The target was PhoP, the bacterial alkaline phosphatase synthesis transcriptional regulatory protein, possibly represented here by a single domain. The binder was a 112-residue nanobody (VHH).

Target sequence: MSMNDWKILLVDDEEEFVSTLAERLSLRGIECRVAKDGEAGLAMIDQDQPDVVVLDMFMPGLKGNEVLRRIKERHPRVQVILLTGQGATKDAMEGMRLGAVDYMIKPLSIDELTAKIGEAVKAARK

Starting nanobody: EVQLVESGGGLVQAGGSLRLSCVASGIDIENDPMAWYRQPPGNERDWVATINPIKTVYADSVKGRFTVSRDNAKNTLYLQMNSLEPEDTATYYCWDSYDQIWGQGTLVTVSS

This is the structural model for those sequences.
């Protein structure tokens, strides 16, 4: 199954985590761009709109929910999957209110994330 | 012209039920992320519920009492409101994420 026309952006400030995640997704045929923070992510989205953004909720600088709000205001068709921590149910629900399509609680199952990315691409109405 | 029009509001006794409709014209809302909001008199607009292709989520204050659904053939979003309380009194608005448009609202008044 070819997934090479999917446009996926990972936004996370933890360089080793996001690099590992991108490699694991690549092994499954999903090629991703990476942004190191919310500001870089927003700039990349503005320049080349992805289908799906996988967005870490807890980054220094712009808070994840503020990044999400700006994504949905400027690019409503971009689908956002939030990565949250244990015990962050209220933050995840706020993200869903702001327009995220789904969320996942860390630590991640790569198979579950791959499945959610596929569902989110279908929802993006490319 | 792209439009969302809410209807079905009115006066209802506490404990009663009401179903609101949000009819879209000029756009196809099939599978759009959409939401219901409400604005109580003299207060800010509050989120009620969101439906997207993957999940439906509700504010805690309405969970278990309100249900969102849609009928793609009628290009219509619904809000079924059960076990209504006076605190549910508000103007109810639907919102479409993709076109970023609001309806004009429909007033729901719940009396004791």
């Amino acid at each position: 199954m070819s997934m090479n026309d999917w446009k996926i952006l990972l936004v996370d400030d933890e360089e080793e985590f996001v690099s590992t995640l991108a490699e694991r997704l690549s092994l499954r045929g999903i090629e991703c761009r990476v942004a190191k923070d919310g500001e870089a992510g927003l700039a990349m989205i503005d320049q080349d709109q992805p289908d799906v953004v996988v967005l870490d909720m807890f980054m220094p600088g712009l808070k994840g929910n503020e990044v999400l709000r700006r994504i949905k205001e400027r690019h409503p068709r971009v689908q956002v999957i939030l990565l949250t921590g244990q015990g962050a149910t209220k933050d995840a629900m706020e993200g869903m209110r702001l327009g995220a399509v789904d969320y996942m609680i860390k630590p991640l199952s790569i198979d579950e994330l791959t499945a959610k990315i596929g569902e989110a691409v279908k929802a993006a109405r490319k | 012209e792209v439009q969302l029009v809410e209807s079905g509001g009115g006066l209802v006794q506490a404990g009663g039920s009401l179903r609101l409709s949000c009819v879209a014209s000029g756009i196809d809302i099939e599978n759009d992320p959409m939401a219901w909001y409400r604005q109580p008199p003299g207060n800010e607009r509050d989120w009620v519920a969101t439906i997207n292709p993957i999940k439906t989520v509700y504010a805690d204050s309405v969970k278990g009492r309100f249900t969102v659904s849609r009928d793609n053939a009628k290009n219509t979003l619904y809000l079924q409101m059960n076990s209504l309380e006076p605190e549910d009194t508000a103007t109810y608005y639907c919102w479409d994420s993709y076109d970023q448009i609001w309806g004009q609202g429909t007033l729901v008044t719940v009396s004791s």

The site spanned helices, strands and loops in the C-terminal half of the target. It combined nonpolar residues (M93, M96, V101, A123) with charged ones (R77, D102, K116, E119, K126). Numbering runs sequentially along each chain and follows no antibody scheme. All structures and binding outcomes were computational predictions, with no experiments behind them. Each design was compared with the parent sequence, meaning the best one up to that point, which was initially the starting nanobody.

## Design 1: N52L/Y98G

With N52L/Y98G, binding was predicted to be far poorer, and no reliable pose emerged. In the parent, N52 of CDR2 lay against target V101 and hydrogen-bonded to its backbone. Y98 of CDR3 rested on target P76 and R77 and hydrogen-bonded to Q79 and the A123 backbone. Neither leucine nor glycine has a side chain capable of such bonds, so either substitution could have been responsible.

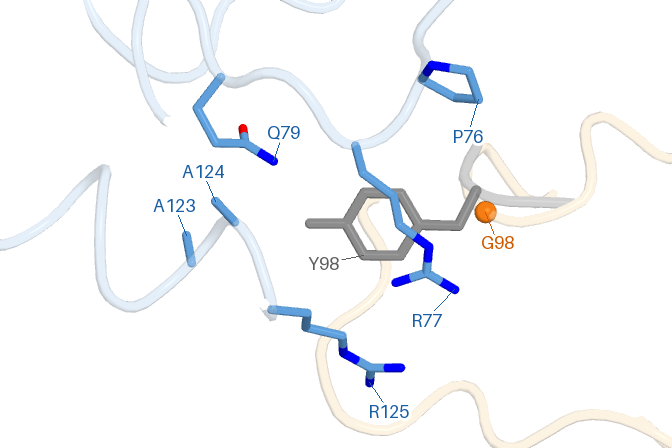
Y98G overlaid on the parent's pose near target P76, R77, Q79 and A123, with the old side chain gray, the new residue orange and the target blue. Only one of the repeated predictions is pictured each time, with dashes for its possible hydrogen bonds; the text counts only contacts that most of the models share.

## Design 2: I54Q

Predicted engagement of the target by the I54Q variant fell sharply. I54 in CDR2 had packed against target V101, D102 and E119, whereas the variant had no dependable pose. Despite the neighboring acids, this spot appeared to need a nonpolar side chain more than a flexible amide.

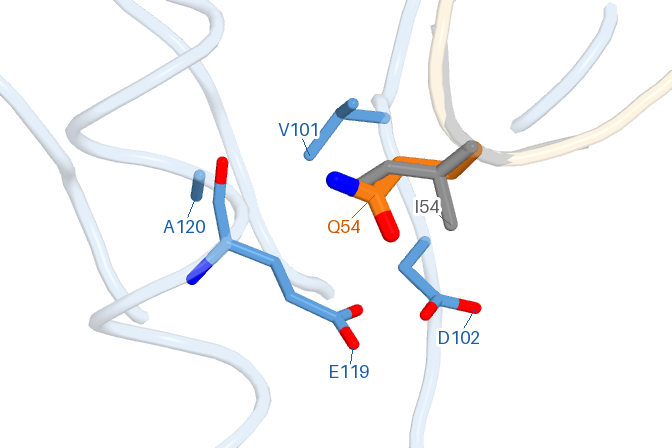
I54Q overlaid on the parent's pose, with target V101, D102, E119 and A120.

## Design 3: Y98D

Versus the parent sequence, Y98D was predicted to bind much worse and could not be placed with confidence. Aspartate might seem a good partner for target R77, but it lacks the CDR3 tyrosine's packing surface and cannot donate a hydrogen bond to the target's A123 backbone.

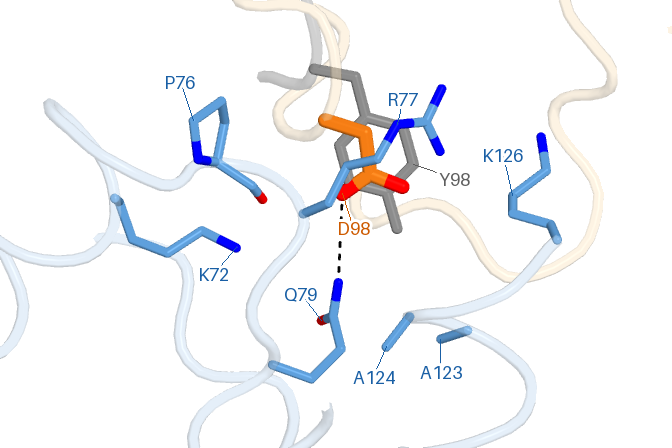
Y98D with target P76, R77, Q79 and A123.

## Design 4: Y58L

Y58L made the expected binding considerably poorer. Neither residue at this CDR2 position touched the target consistently, and the only new contact was between binder N31 and target K126. The contacts did not explain the drop, although the tyrosine may have supported the nanobody's own structure.

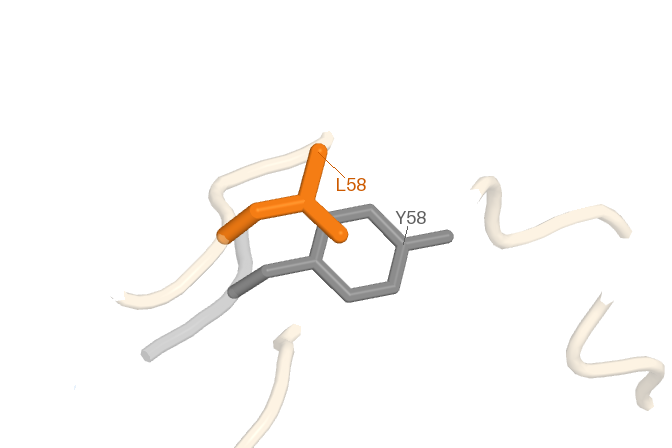
Y58L, with no target residue close enough to be drawn.

## Design 5: N31D/Y98N

Modelled engagement by the N31D/Y98N variant strengthened. In CDR1, N31 had made no lasting contact, but D31 lay against target K122 and K126, whose charge suits an acid. N98 gave up the tyrosine's contacts with target P76 and Q79 while retaining R77 and the hydrogen bond to the A123 backbone.

Binder D99 gained a salt bridge to target R77, binder P33 reached target A123, and binder I54 reached target K116. Binder Q100 lost its bonds to the target backbone at K72 and E73. Neither substitution could be credited alone, and both were carried forward in the new parent sequence.

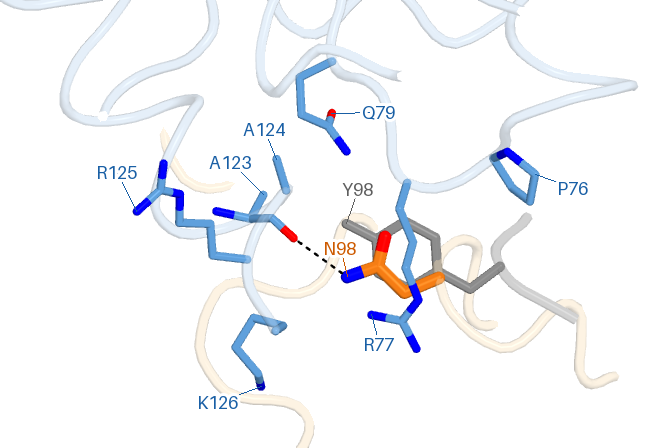
Y98N with target P76, R77, Q79 and A123.

## Design 6: I29L/N52D

Relative to the new parent, I29L/N52D was predicted to bind far worse and yielded no trustworthy pose. I29 in CDR1 had only grazed target K126. N52D was the likelier cause, though untested alone, since it replaced an amide bonded to the target's V101 backbone with a charged group that cannot donate hydrogen bonds.

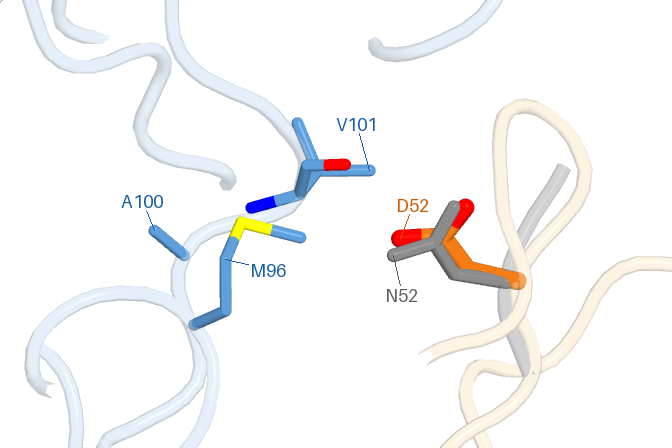
N52D overlaid on the parent's pose, with target M96, A100 and V101.

## Design 7: N52F/D99N

When N52F/D99N was introduced, predicted binding was much poorer and the pose became uncertain. Phenylalanine put a bulky ring in place of the amide bonded to target V101. Asparagine removed the CDR3 charge that had paired with target R77. Either loss could have mattered.

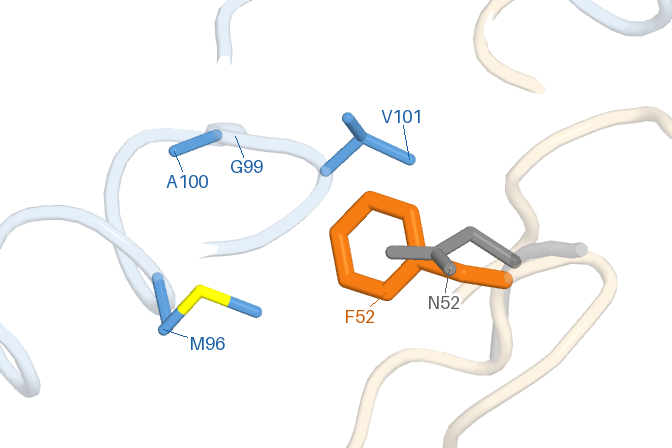
N52F overlaid on the parent's pose, with target M96, G99, A100 and V101.

## Design 8: D28Y

Predicted engagement by the D28Y variant was essentially unchanged, and the parent was retained. Both residues at this CDR1 position hydrogen-bonded to target K126 through their own backbone, which probably explained the tolerance for such a different side chain.

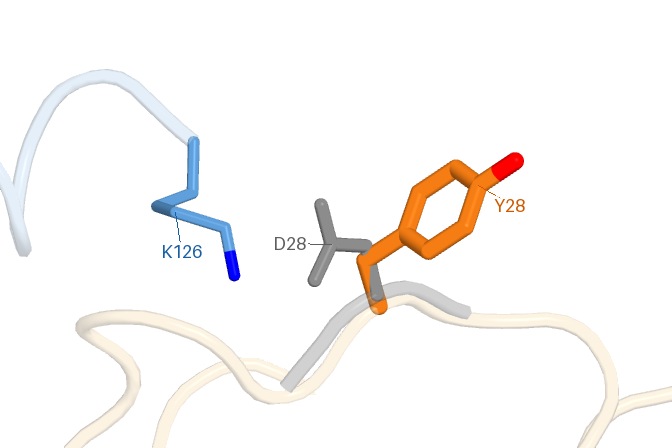
D28Y beside target K126.

## Design 9: V57Y

Versus the parent sequence, V57Y was expected to bind far worse. V57 in CDR2 had sat against target M96, and the variant had no well-defined pose. Tyrosine may have been too large for a nonpolar contact that valine already filled.

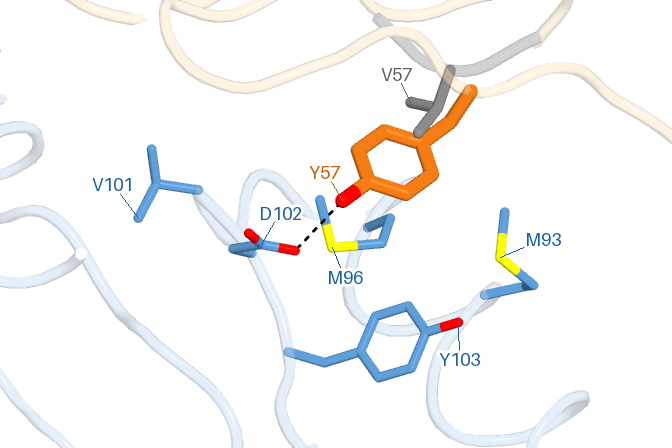
V57Y with target M93, M96, V101, D102 and Y103.

## Design 10: E30L/I54V

With E30L/I54V, computed binding was markedly poorer. L30 in CDR1 kept the glutamate's backbone hydrogen bond to target K126, but removed a negative charge near that lysine. V54 still touched target V101, D102 and E119 but no longer reached K116. Binder D31 lost target K126, and binder K55 moved away from the like-charged target K116. Reduced packing, weaker charge attraction or both may have contributed.

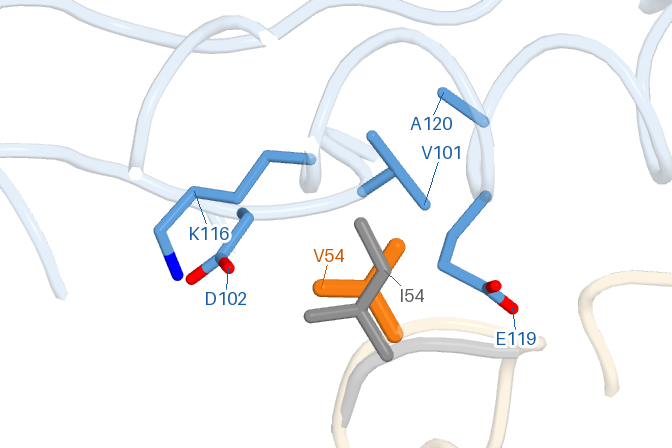
I54V with target V101, D102, K116 and E119.

## Design 11: S97T

Modelled engagement by the S97T variant stayed about level, so the parent was kept. Like serine, threonine at this CDR3 position only brushed target K72 and P76. Binder N98 gained a hydrogen bond to target Q79 without evident benefit.

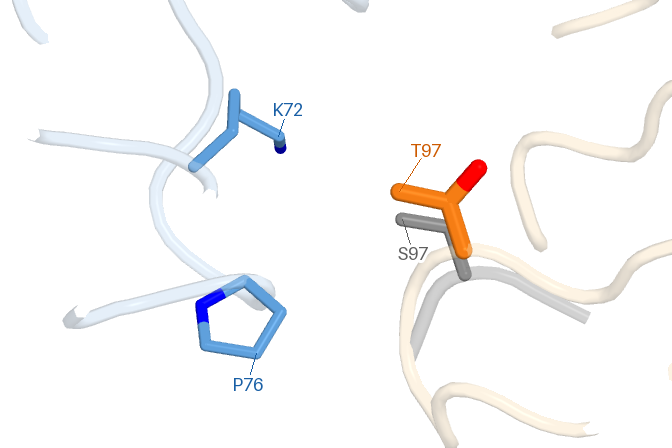
S97T with target K72 and P76.

## Design 12: I54V/K55F

Against the parent sequence, I54V/K55F was predicted to bind much worse, with no credible pose. K55 in CDR2 had packed on target M96 and D102 and formed a salt bridge with D102. Phenylalanine removed the possible repulsion from target K116, but also that salt bridge, while valine shortened the neighboring side chain. Their effects could not be separated.

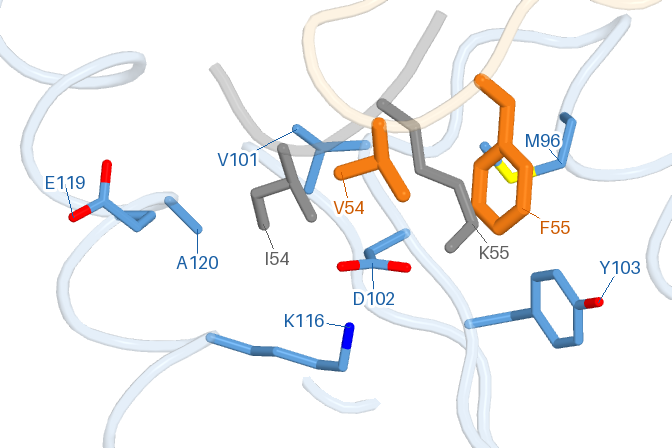
K55F and I54V with target M96, V101, D102, K116 and E119.

## Design 13: S97Y

With S97Y, binding was predicted to be better. Where the CDR3 serine had scarcely touched target K72 and P76, tyrosine packed against target L98 and G99 and hydrogen-bonded to the backbone of target R97. Binder N98 gained a bond to target Q79, and binder D31 lost contact with target K126.

The Q79 bond had also appeared with S97T, so the improvement probably came from the ring reaching surface that the small residues could not. This design became the parent sequence.

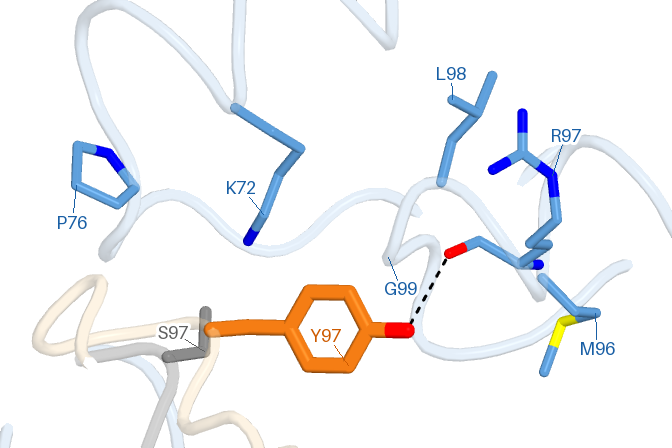
S97Y with target K72, P76, R97, L98 and G99.

## Design 14: I29V/D32S

Predicted engagement by the I29V/D32S variant remained similar, and the parent stood. In CDR1, V29 lost a marginal contact with target K126, and S32 lost the aspartate's salt bridge to it. The backbone bonds from binder D28 and E30 to that lysine also disappeared. However, binder D31 left target K122 to form its own salt bridge with K126, and binder K55 gained target Y103. One acid seemed able to stand in for another.

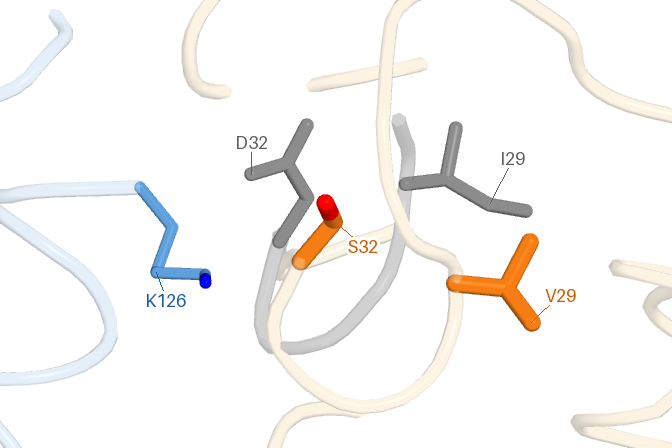
D32S and I29V with target K126.

## Design 15: P33S/N52I

Versus the parent sequence, P33S/N52I was predicted to bind far worse. P33 in CDR1 had packed on target A123, whereas serine only skimmed target G99, A100 and V101. I52 touched target M96 and V101 but lacked the hydrogen bond to the V101 backbone.

Binder P53 shifted from target A123 to V101, binder I54 lost V101, and binder D31 lost target K122. New contacts, including a hydrogen bond from binder K55 to target Y103, apparently did not compensate.

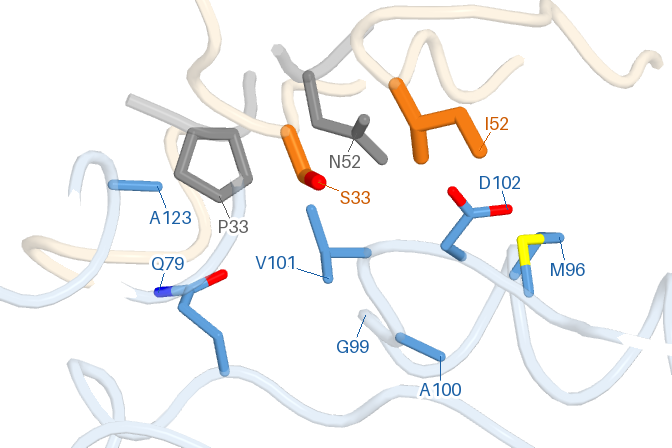
N52I and P33S with target M96, G99, A100, V101 and A123.

## Design 16: I29V/Y97R

I29V/Y97R left the expected binding much poorer. The new CDR3 arginine kept the tyrosine's contacts with target R97, L98 and G99 and added a hydrogen bond to the L98 backbone. The CDR1 contacts rearranged much as in design 14, which had tolerated I29V, so suspicion fell on Y97R. The contacts did not explain the loss, but a positive charge may have been unfavorable on this basic face of the target.

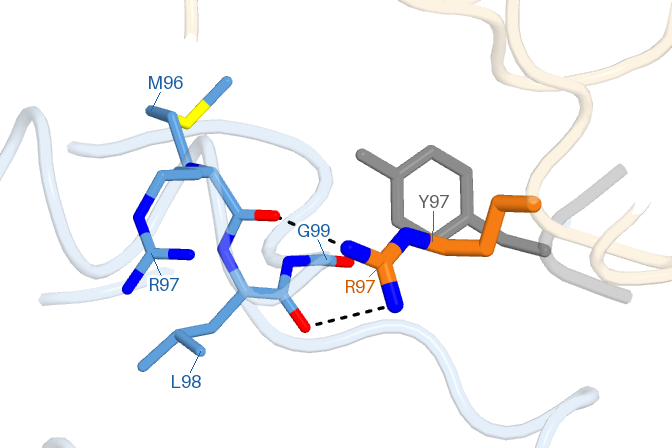
Y97R with target M96, R97, L98 and G99.

## Design 17: T50Y/N98G

Computed engagement by the T50Y/N98G variant dropped steeply, and no reliable pose was found. T50 in CDR2 had lightly touched target M96, and tyrosine may have crowded that space. Glycine removed the CDR3 side chain that had contacted target R77, Q79 and A123. Either could have accounted for the result.

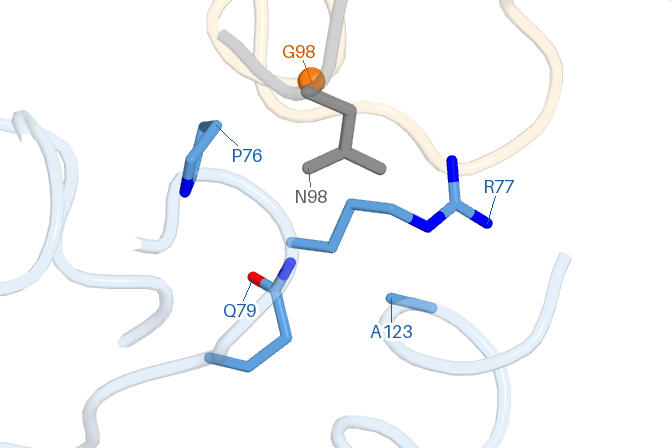
N98G with target P76, R77, Q79 and A123.

## Design 18: I54V/N98D

Compared with the parent sequence, I54V/N98D was predicted to bind worse. V54 kept target V101 and D102 but lost K116 and E119. D98 formed a salt bridge with target R77 but lost the hydrogen bonds to Q79 and the A123 backbone. Binder P33 and P53 also left target A123, and binder D31 left target K122. The new salt bridge and other gains seemingly did not offset this retreat from the target's C-terminal helix.

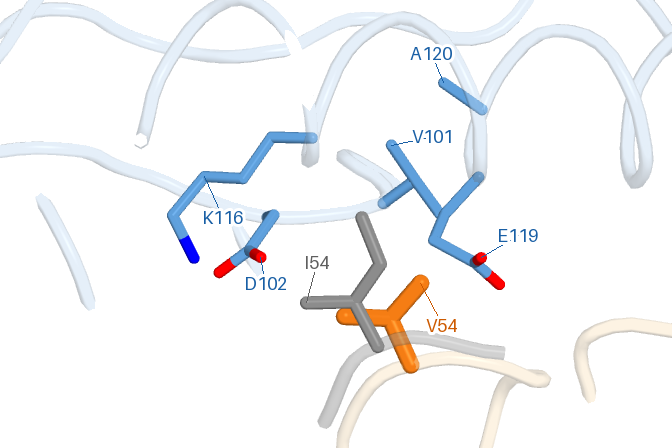
I54V with target V101, D102, K116 and E119.

## What the predictions favored

The best sequence was design 13, carrying N31D/S97Y/Y98N. It was predicted to bind far better than the starting nanobody, with a confidently modelled interface.

Final nanobody: EVQLVESGGGLVQAGGSLRLSCVASGIDIEDDPMAWYRQPPGNERDWVATINPIKTVYADSVKGRFTVSRDNAKNTLYLQMNSLEPEDTATYYCWDYNDQIWGQGTLVTVSS

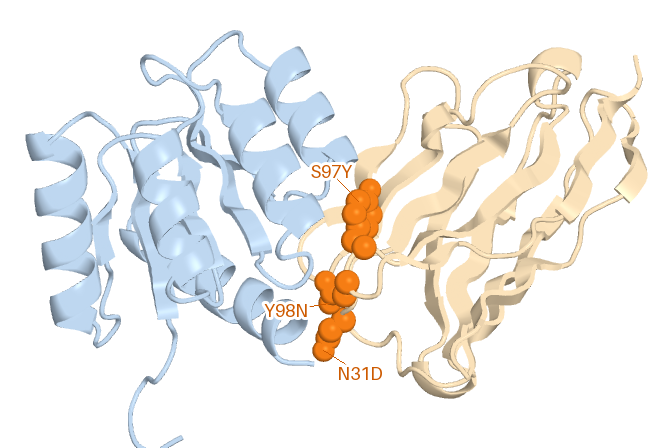
The final complex, with the target pale blue, the binder pale orange and the side chains that differ from the start as orange spheres.

In CDR2, the predictions favored N52 bonded to the target's V101 backbone, nonpolar I54 against target V101, D102 and E119, and K55 paired with target D102. Compact V57 and framework W47 covered target M93, with V57 also on M96 and W47 on R97. Every design that replaced N52 or I54 was predicted to bind worse, although only I54Q was tested alone.

In CDR3, the favored arrangement was tyrosine at 97 reaching target R97, L98 and G99, a neutral hydrogen-bond donor at 98 facing target Q79 and A123, and D99 paired with target R77. CDR1 suited acidic residues near target K122 and K126, with some freedom in their placement, while binder P33 and P53 packed on target A123.

The predictions argued against tyrosine at binder position 57, glutamine at 54, aspartate at 98 and leucine at 58, even though 58 made no steady contact. Evidence from paired substitutions also weighed against valine at 54, arginine at 97 and glycine at 98.